Q: The target is a DUF4440 domain-containing protein from Caenorhabditis.

Target sequence: MSKEEFQKIHDEMRALKTAGKHDEFAKKFAAKDAIFMGPLHDPCNAADAAKLAGSEKMAALVKSDFNVKIDDITQLGDVVIERCTITAKLPTGDKTGWSLAVWVKEGGAWKIRNSCTTFKAPIPQQ

Starting minibinder sequence: MRRRYTEEQIRSEREFKRFLFNMLSKEELERFKRIAERQLEEADEDFKQYYAIRLYVLEELLRRKSQ

Predicted starting complex, target first:
């Protein structure tokens, strides 16, 4: 599995999110029993993640200038471990985060089994 | 000792936390507030400001939702 293949997958994921097709996103890219973890909620299943993404409050995040850069893809048999850098551009400067995703093959397609996202805490300057 | 955020770092982190937490329901904000209170109480001195910023934003957002 190449970075180019995964970049194409990420482009499609972004397109579905931007179009508000959160249920279609979950059906296409979430594995059975997938769990999504992040700083904004308790660990949640794909259905709950789709509901959160469709909320009025999530609209600002969906439209935010988030950049996702694939740093590494490691394939271990039928499992892929993916590491990404996330950058959020805010009026007060860029904020950096990281994600780790575990992908599995279901029905011939790669789907997210688990993901975890975090953002770097600032280092005190004094 | 002297591990403190500058005023600019505080302002930037508050804005970022508002951006992230604005999506949460009142119930989620209340749960996160209780966690942040415990974290602030238990944190080493070097990390107190990090949790104080988080708590400040959670309380601010809860006040907005209580109207």
């Amino acid at each position: 599995m190449s970075k180019e293949e995964f970049q194409k997958i990420h482009d499609e994921m972004r397109a579905l999110k931007t179009a508000g097709k959160h249920d279609e996103f979950a059906k296409k890219f979430a594995a059975k029993d997938a769990i999504f973890m992040g700083p904004l909620h308790d660990p949640c299943n794909a259905a709950d993640a789709a509901k959160l993404a469709g909320s009025e409050k999530m609209a600002a995040l969906v439209k935010s200038d988030f950049n996702v850069k694939i740093d590494d893809i490691t394939q271990l048999g039928d499992v892929v471990i993916e590491r990404c850098t996330i950058t959020a551009k805010l009026p007060t400067g860029d904020k950096t985060g990281w994600s780790l995703a575990v992908w599995v093959k279901e029905g011939g397609a790669w789907k997210i089994r688990n993901s975890c996202t975090t953002f770097k805490a600032p280092i005190p300057q004094q | 000792m002297r591990r403190r955020y500058t005023e600019e770092q505080i302002r930037s982190e508050r804005e970022f936390k508002r951006f992230l937490f604005n999506m949460l329901s009142k119930e989620e904000l209340e749960r996160f507030k209780r966690i942040a209170e415990r974290q602030l109480e238990e944190a080493d001195e070097d990390f107190k400001q990090y949790y104080a910023i988080r708590l400040y934003v959670l309380e601010e957002l809860l006040r907005r939702k209580s109207q």

None of these binders has been made or tested, so all structures and binding effects are predictions.

What happens with leucine in place of the binder's Gln9, aspartate in place of Glu13 and asparagine in place of Phe16?

A: This design is predicted to weaken binding. Originally, Gln9 hydrogen-bonds to the backbone of target Ile123 and Gln125, Glu13 forms a salt bridge with target Lys95, and Phe16 rests against target Leu90, Lys95 and Phe119. The substitutions could disturb all of these, but no reliable bound structure emerges to show how.

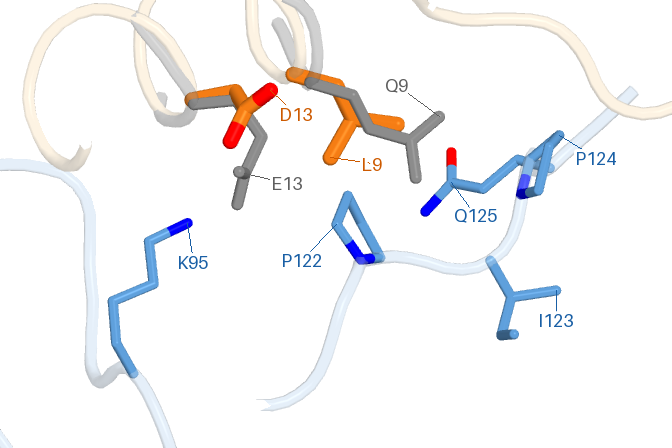
Leucine and aspartate in place of binder Gln9 and Glu13, overlaid on the earlier pose near target Lys95 and Ile123, with old side chains gray, new ones orange and target residues blue. These views use one predicted model apiece and draw its polar contacts as dashes; only those that persist from model to model count as bonds in the text.

Q: Back on the starting binder, what about valine in place of Arg2, glutamate in place of Ser12 and alanine in place of Met23?

A: Predicted affinity is essentially unchanged, so the starting design stays. Position 2 still only grazes target Gln126. Position 12 loses its hydrogen bond to target Lys95, and alanine keeps target Lys57 but no longer reaches Met58 or Leu61. The contacts do not explain why these losses are tolerated.

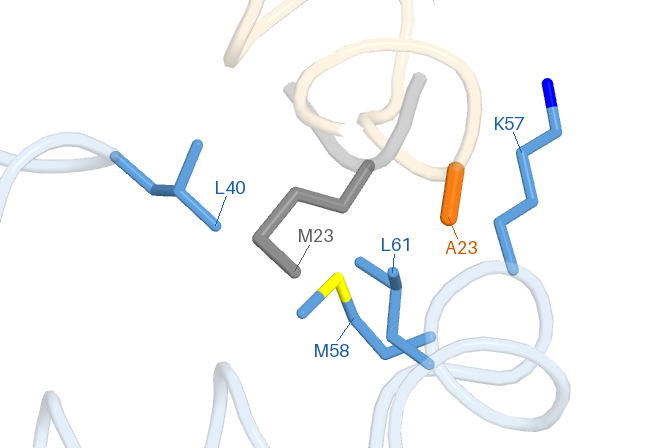
Alanine in place of binder Met23, near target Lys57, Met58 and Leu61.

Q: And tyrosine in place of both Gln9 and Ser12 in the binder?

A: The pair is expected to reduce affinity. Both original residues make hydrogen bonds, Gln9 to the target's backbone and Ser12 to target Lys95. Two bulky rings may fit poorly there, though their placement is uncertain.

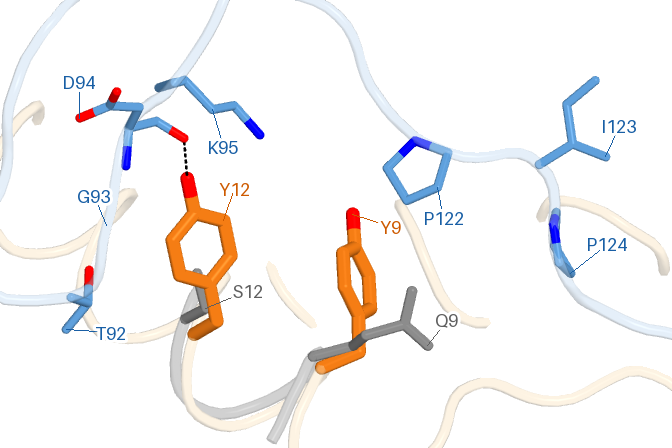
Tyrosines in place of binder Gln9 and Ser12, near target Lys95 and Ile123.

Q: Suppose the binder has leucine in place of Arg4, alanine in place of Tyr5 and asparagine in place of Leu24?

A: Binding is predicted to weaken, and the bound arrangement is unclear. Tyr5 lies along target Pro122, Ile123 and Pro124, a surface alanine is probably too small to cover. Arg4 bonds through its backbone and Leu24 only brushes the target, making the lost ring the likeliest cause.

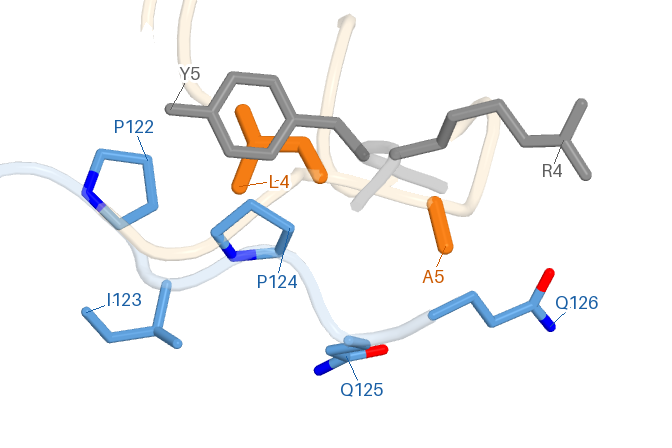
Leucine and alanine in place of binder Arg4 and Tyr5, overlaid on the earlier pose beside target Pro122 through Gln126.

Q: What about tryptophan in place of the binder's Phe19, arginine in place of Ile35 and arginine in place of Lys65?

A: Together they are predicted to strengthen binding, and all three enter the best design so far. Tryptophan keeps target Leu61, Phe66 and Leu90, gives up Ser64 and adds Ala88 and Phe119, apparently filling this hydrophobic patch more fully. Arg35 forms a salt bridge with target Asp42, where isoleucine had no lasting contact. Either gain could matter, while position 65 still holds a positive charge near target Lys57.

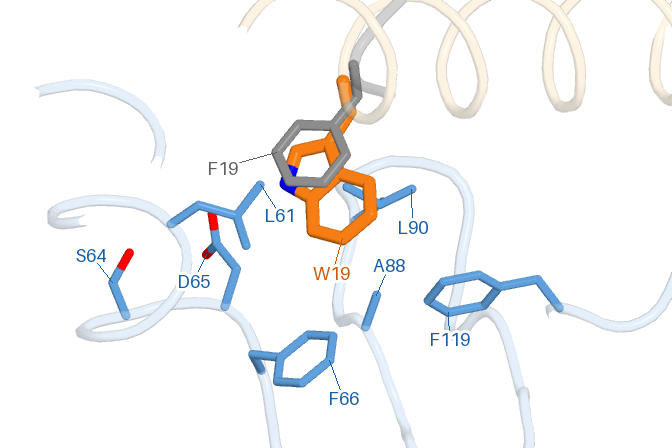
Tryptophan in place of binder Phe19, among target Leu61, Phe66, Ala88, Leu90 and Phe119.

Q: On that binder, how do aspartate in place of Glu15, asparagine in place of Trp19 and leucine in place of Met23 fare?

A: They are expected to reduce affinity sharply. Glu15 had touched target Thr92, and Met23 target Leu40 and Met58. The new contacts are uncertain, but a small polar asparagine probably cannot cover the hydrophobic patch beneath Trp19.

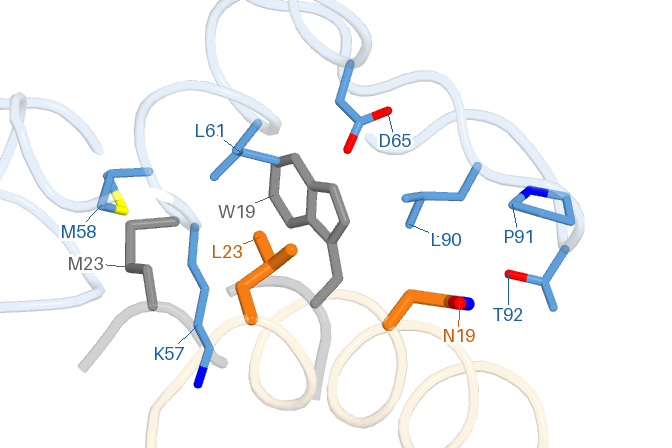
Asparagine and leucine in place of binder Trp19 and Met23, near target Met58, Leu61 and Leu90.

Q: What follows from serine in place of the binder's Met23 and phenylalanine in place of Leu24?

A: Weaker binding is predicted. Serine trades methionine's contacts with target Leu40 and Met58 for Glu56 and Lys57, hydrogen-bonding to the latter's backbone. Phenylalanine meets target Leu40 as leucine did. The polar contacts may not repay the lost hydrophobic packing, or the ring may carry its own cost.

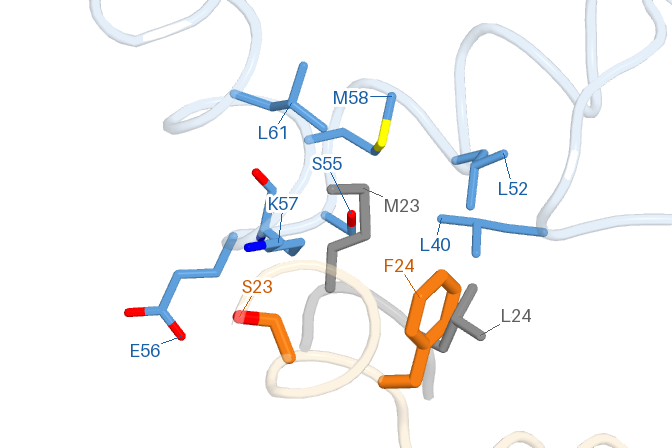
Serine and phenylalanine in place of binder Met23 and Leu24, near target Leu40, Glu56 and Lys57.

Q: And a binder with alanine in place of Thr6, lysine in place of Met23 and tyrosine in place of Phe32?

A: That is predicted to weaken binding greatly, leaving no dependable structure. Beforehand, Thr6 touches target Gln126, while Met23 and Phe32 both meet target Leu40. Bringing a charge and a hydroxyl to that nonpolar surface may be costly, since both prefer water.

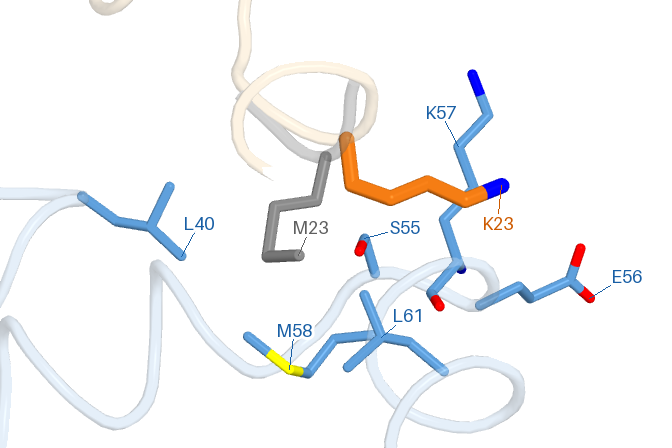
Lysine in place of binder Met23, overlaid on the earlier pose near target Leu40, Lys57 and Met58.

Q: How about glutamine in place of the binder's Arg2 and methionine in place of Phe16?

A: A large reduction in affinity is expected. Arg2 hardly meets the target, so suspicion falls on Phe16. Flexible methionine may be unable to reproduce the flat ring's fit against target Leu90, Lys95 and Phe119, although the new complex is too uncertain to confirm this.

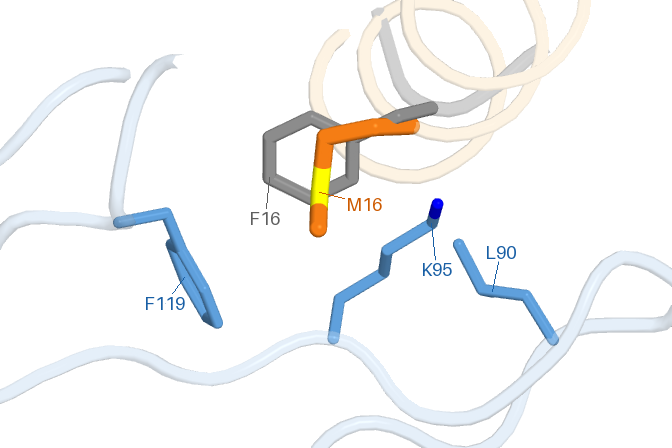
Methionine in place of binder Phe16, near target Leu90, Lys95 and Phe119.

Q: What if the binder takes methionine in place of Arg3, leucine in place of Gln9 and glutamine in place of Met23?

A: Binding is predicted to weaken substantially, with no clear placement on the target. Arg3 is peripheral here. Leucine cannot make Gln9's side-chain hydrogen bonds to the target's backbone, and glutamine would put a polar amide beside target Leu40 and Met58, so both may contribute.

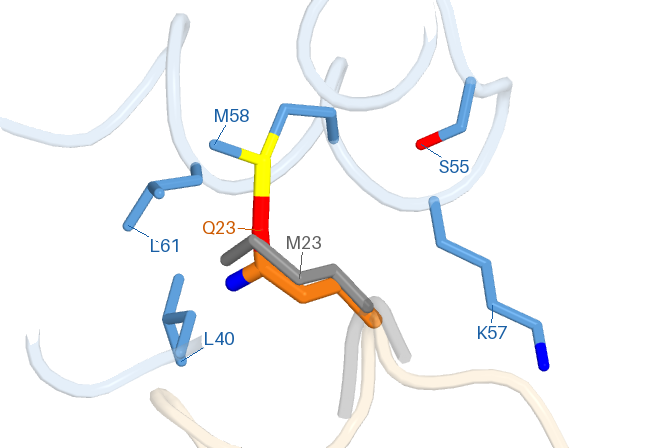
Glutamine in place of binder Met23, near target Leu40 and Met58.

Q: What about glutamate in place of both Gln9 and Phe16, with arginine in place of the binder's Leu20?

A: This design is expected to reduce affinity markedly. Phe16 had covered target Leu90 and Phe119, and Leu20 target Leu40, surfaces that probably suit charges poorly. Glutamate also lacks Gln9's hydrogen-bond donor. No trustworthy structure separates these possibilities.

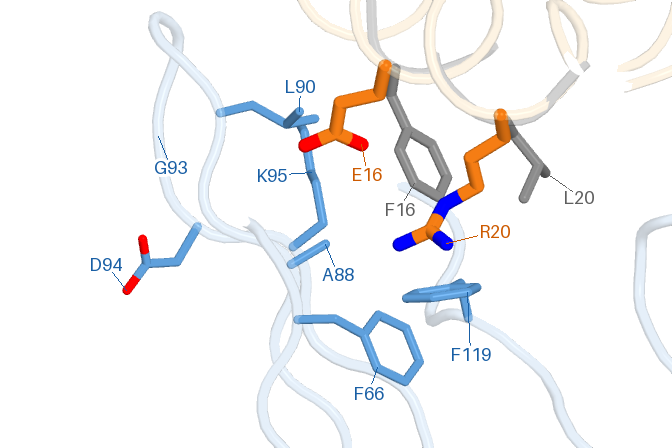
Glutamate and arginine in place of binder Phe16 and Leu20, overlaid on the earlier pose with target Leu90, Lys95 and Phe119.

Q: In the binder's opening loop, what do leucine in place of Arg2, tryptophan in place of Tyr5 and asparagine in place of Thr6 do?

A: They are predicted to weaken binding severely. Tyr5 had nestled against target Pro122 and Pro124, with Thr6 and, faintly, Arg2 at target Gln126. Tryptophan may be too large for the proline surface, but the new geometry is unresolved.

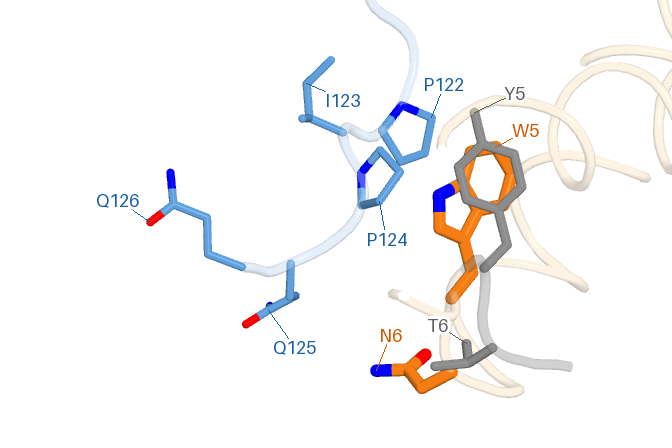
Tryptophan and asparagine in place of binder Tyr5 and Thr6, beside target Pro122 through Gln126.

Q: And glutamate in place of the binder's Ser12, with valine in place of Glu15?

A: These are expected to enhance affinity greatly, and both join the best design so far. Glu12 meets target Thr92, giving up serine's hydrogen bond to target Lys95, while binder Glu13 regains a salt bridge to that lysine. Valine touches target Thr92 as Glu15 did, perhaps suiting its methyl group better. Glu12 also appeared in an earlier neutral design, which hints at valine or the pairing without isolating either.

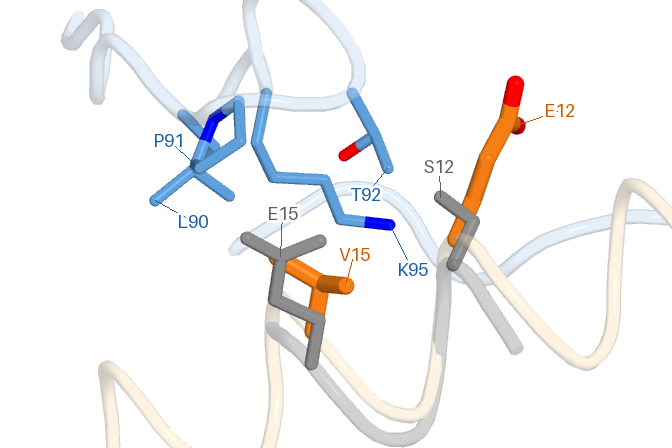
Glutamate and valine in place of binder Ser12 and Glu15, near target Thr92 and Lys95.

Q: From there, what about phenylalanine in place of the binder's Tyr5, and alanine in place of both Val15 and Met23?

A: Reduced affinity is expected. Phenylalanine keeps tyrosine's packing but loses its hydrogen bond to the backbone of target Pro122. Ala15 still touches target Thr92, though binder Glu12 no longer does, and Ala23 keeps target Met58 but loses Leu40. Several small losses may add up.

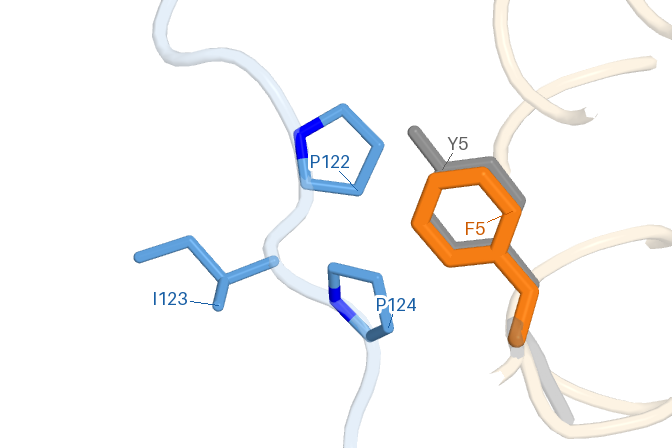
Phenylalanine in place of binder Tyr5, against target Pro122, Ile123 and Pro124.

Q: How does the binder fare with valine in place of Tyr5, histidine in place of Phe16 and aspartate in place of Asn22?

A: Much weaker binding is predicted, without a settled complex. Asn22 only skims target Lys57, so the aromatic positions seem the likelier causes. Valine removes the ring lying along the target's prolines, and histidine offers target Leu90 and Phe119 a smaller, more polar partner.

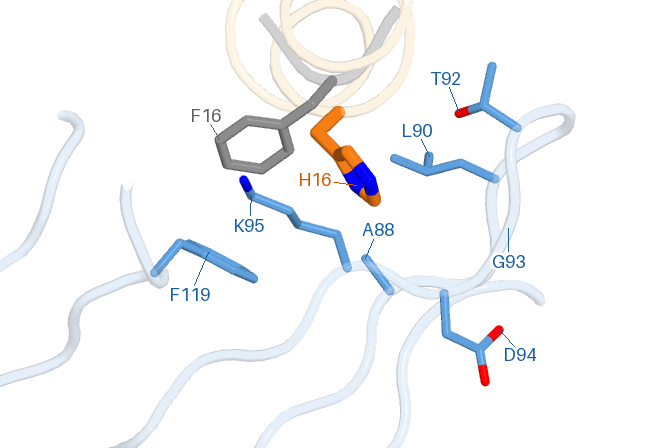
Histidine in place of binder Phe16, overlaid on the earlier pose near target Leu90, Lys95 and Phe119.

Q: What about isoleucine in place of the binder's Arg3 and phenylalanine in place of Leu24?

A: The pair is predicted to weaken binding considerably. Isoleucine retains the contact with target Pro124, and phenylalanine adds target Leu52 to Leu40. However, binder Arg4 and Tyr5 lose backbone hydrogen bonds to target Gln126. The loop may shift, but the contacts do not readily explain so large a drop.

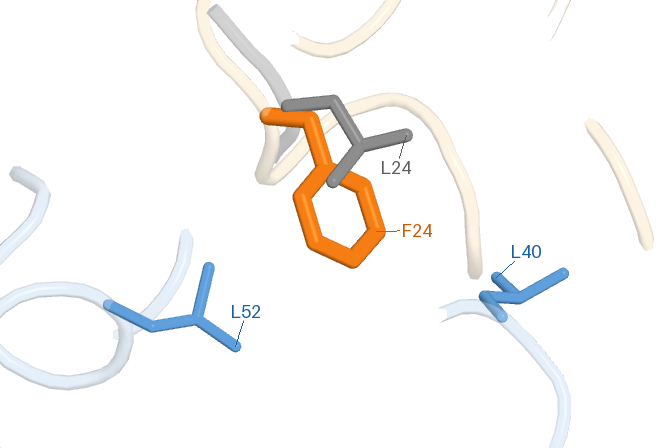
Phenylalanine in place of binder Leu24, beside target Leu40 and Leu52.

Q: Suppose the binder has methionine in place of Arg3, asparagine in place of Glu13 and phenylalanine in place of Leu20?

A: That is expected to reduce affinity steeply, and its contacts cannot be assigned. Arg3 had touched target Pro124. Neutral asparagine cannot keep Glu13's salt bridge with target Lys95, and phenylalanine may crowd target Pro39 and Leu40, where leucine sat.

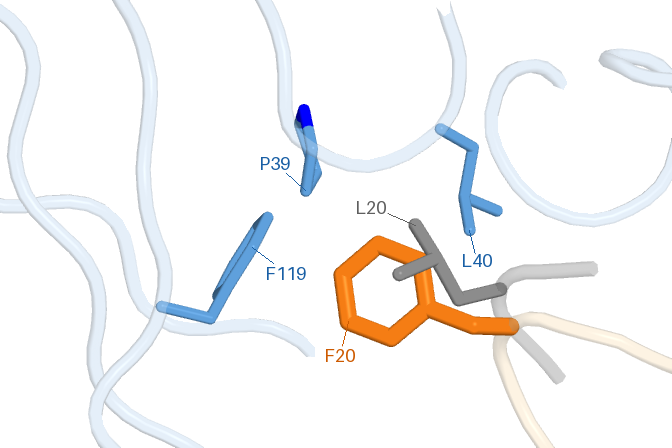
Phenylalanine in place of binder Leu20, near target Pro39, Leu40 and Phe119.

Q: And phenylalanine in place of both Trp19 and Leu24, with alanine in place of the binder's Met23?

A: Binding is predicted to weaken greatly. Phe19 keeps most of tryptophan's neighbors but exchanges target Phe119 for Asp65. Ala23 loses target Leu40 while gaining Lys57 and a backbone hydrogen bond to Ser55, and binder Phe24 extends to target Leu52 and Met58. The additions apparently fail to compensate, and every design with Phe24 has fared worse, always alongside other substitutions.

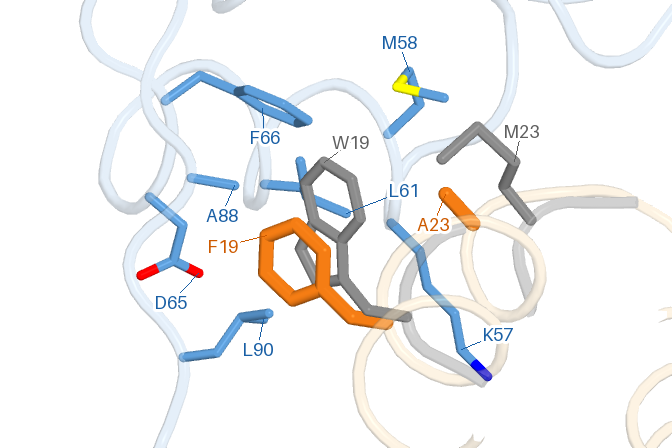
Phenylalanine and alanine in place of binder Trp19 and Met23, near target Met58, Leu61 and Phe66.

Q: What happens with leucine in place of the binder's Met23, proline in place of Glu45 and valine in place of Ile53?

A: This design is expected to enhance affinity, and all three substitutions are kept. Leucine holds target Leu40 and Met58 and adds Lys57 and Leu61, suggesting that its branched shape fits well. Its earlier poor showing may therefore reflect the accompanying loss of binder Trp19. Positions 45 and 53 make no persistent target contact before or after, but could influence the binder's fold. Elsewhere, binder Arg31 gains a salt bridge with target Asp42, while the opening loop loses hydrogen bonds to target Gln126.

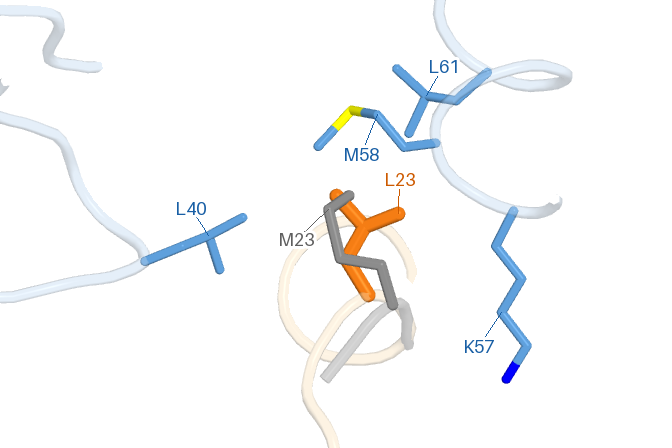
Leucine in place of binder Met23, among target Leu40, Lys57, Met58 and Leu61.

Q: Which design is best overall?

A: That one, which is predicted to bind far more strongly than the start and has a confidently modelled interface. It carries Glu12, Val15, Trp19, Leu23, Arg35, Pro45, Val53 and Arg65.

Its sequence: MRRRYTEEQIREERVFKRWLFNLLSKEELERFKRRAERQLEEADPDFKQYYAVRLYVLEELLRRRSQ

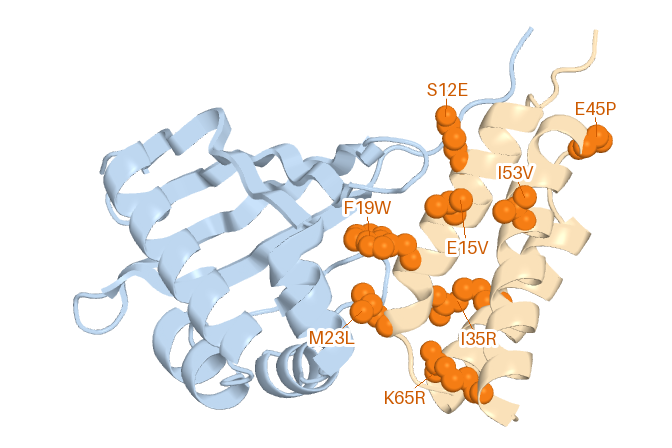
The final complex, with the target pale blue, the binder pale orange and side chains that differ from the start as orange spheres.

Q: What does this target want from a binder?

A: The predictions favor a hydrophobic face on the binder's first helix: phenylalanine at 16 against target Leu90 and Phe119, tryptophan at 19 across the patch around target Phe66, and leucines at 20 and 23 by target Leu40. Nearby, they favor binder Glu12 and Val15 together at target Thr92.

Around that face, they favor binder Tyr5 along the target's prolines, Gln9 bonding to the target's backbone, Glu13 opposite target Lys95, and arginines at 31 and 35 opposite target Asp42.

They disfavor polar or charged side chains at binder positions 16, 19, 20 and 23, phenylalanine at 20 or 24, and replacing Tyr5, Gln9 or Phe16. Because the substitutions come in groups, each single-position preference remains an inference.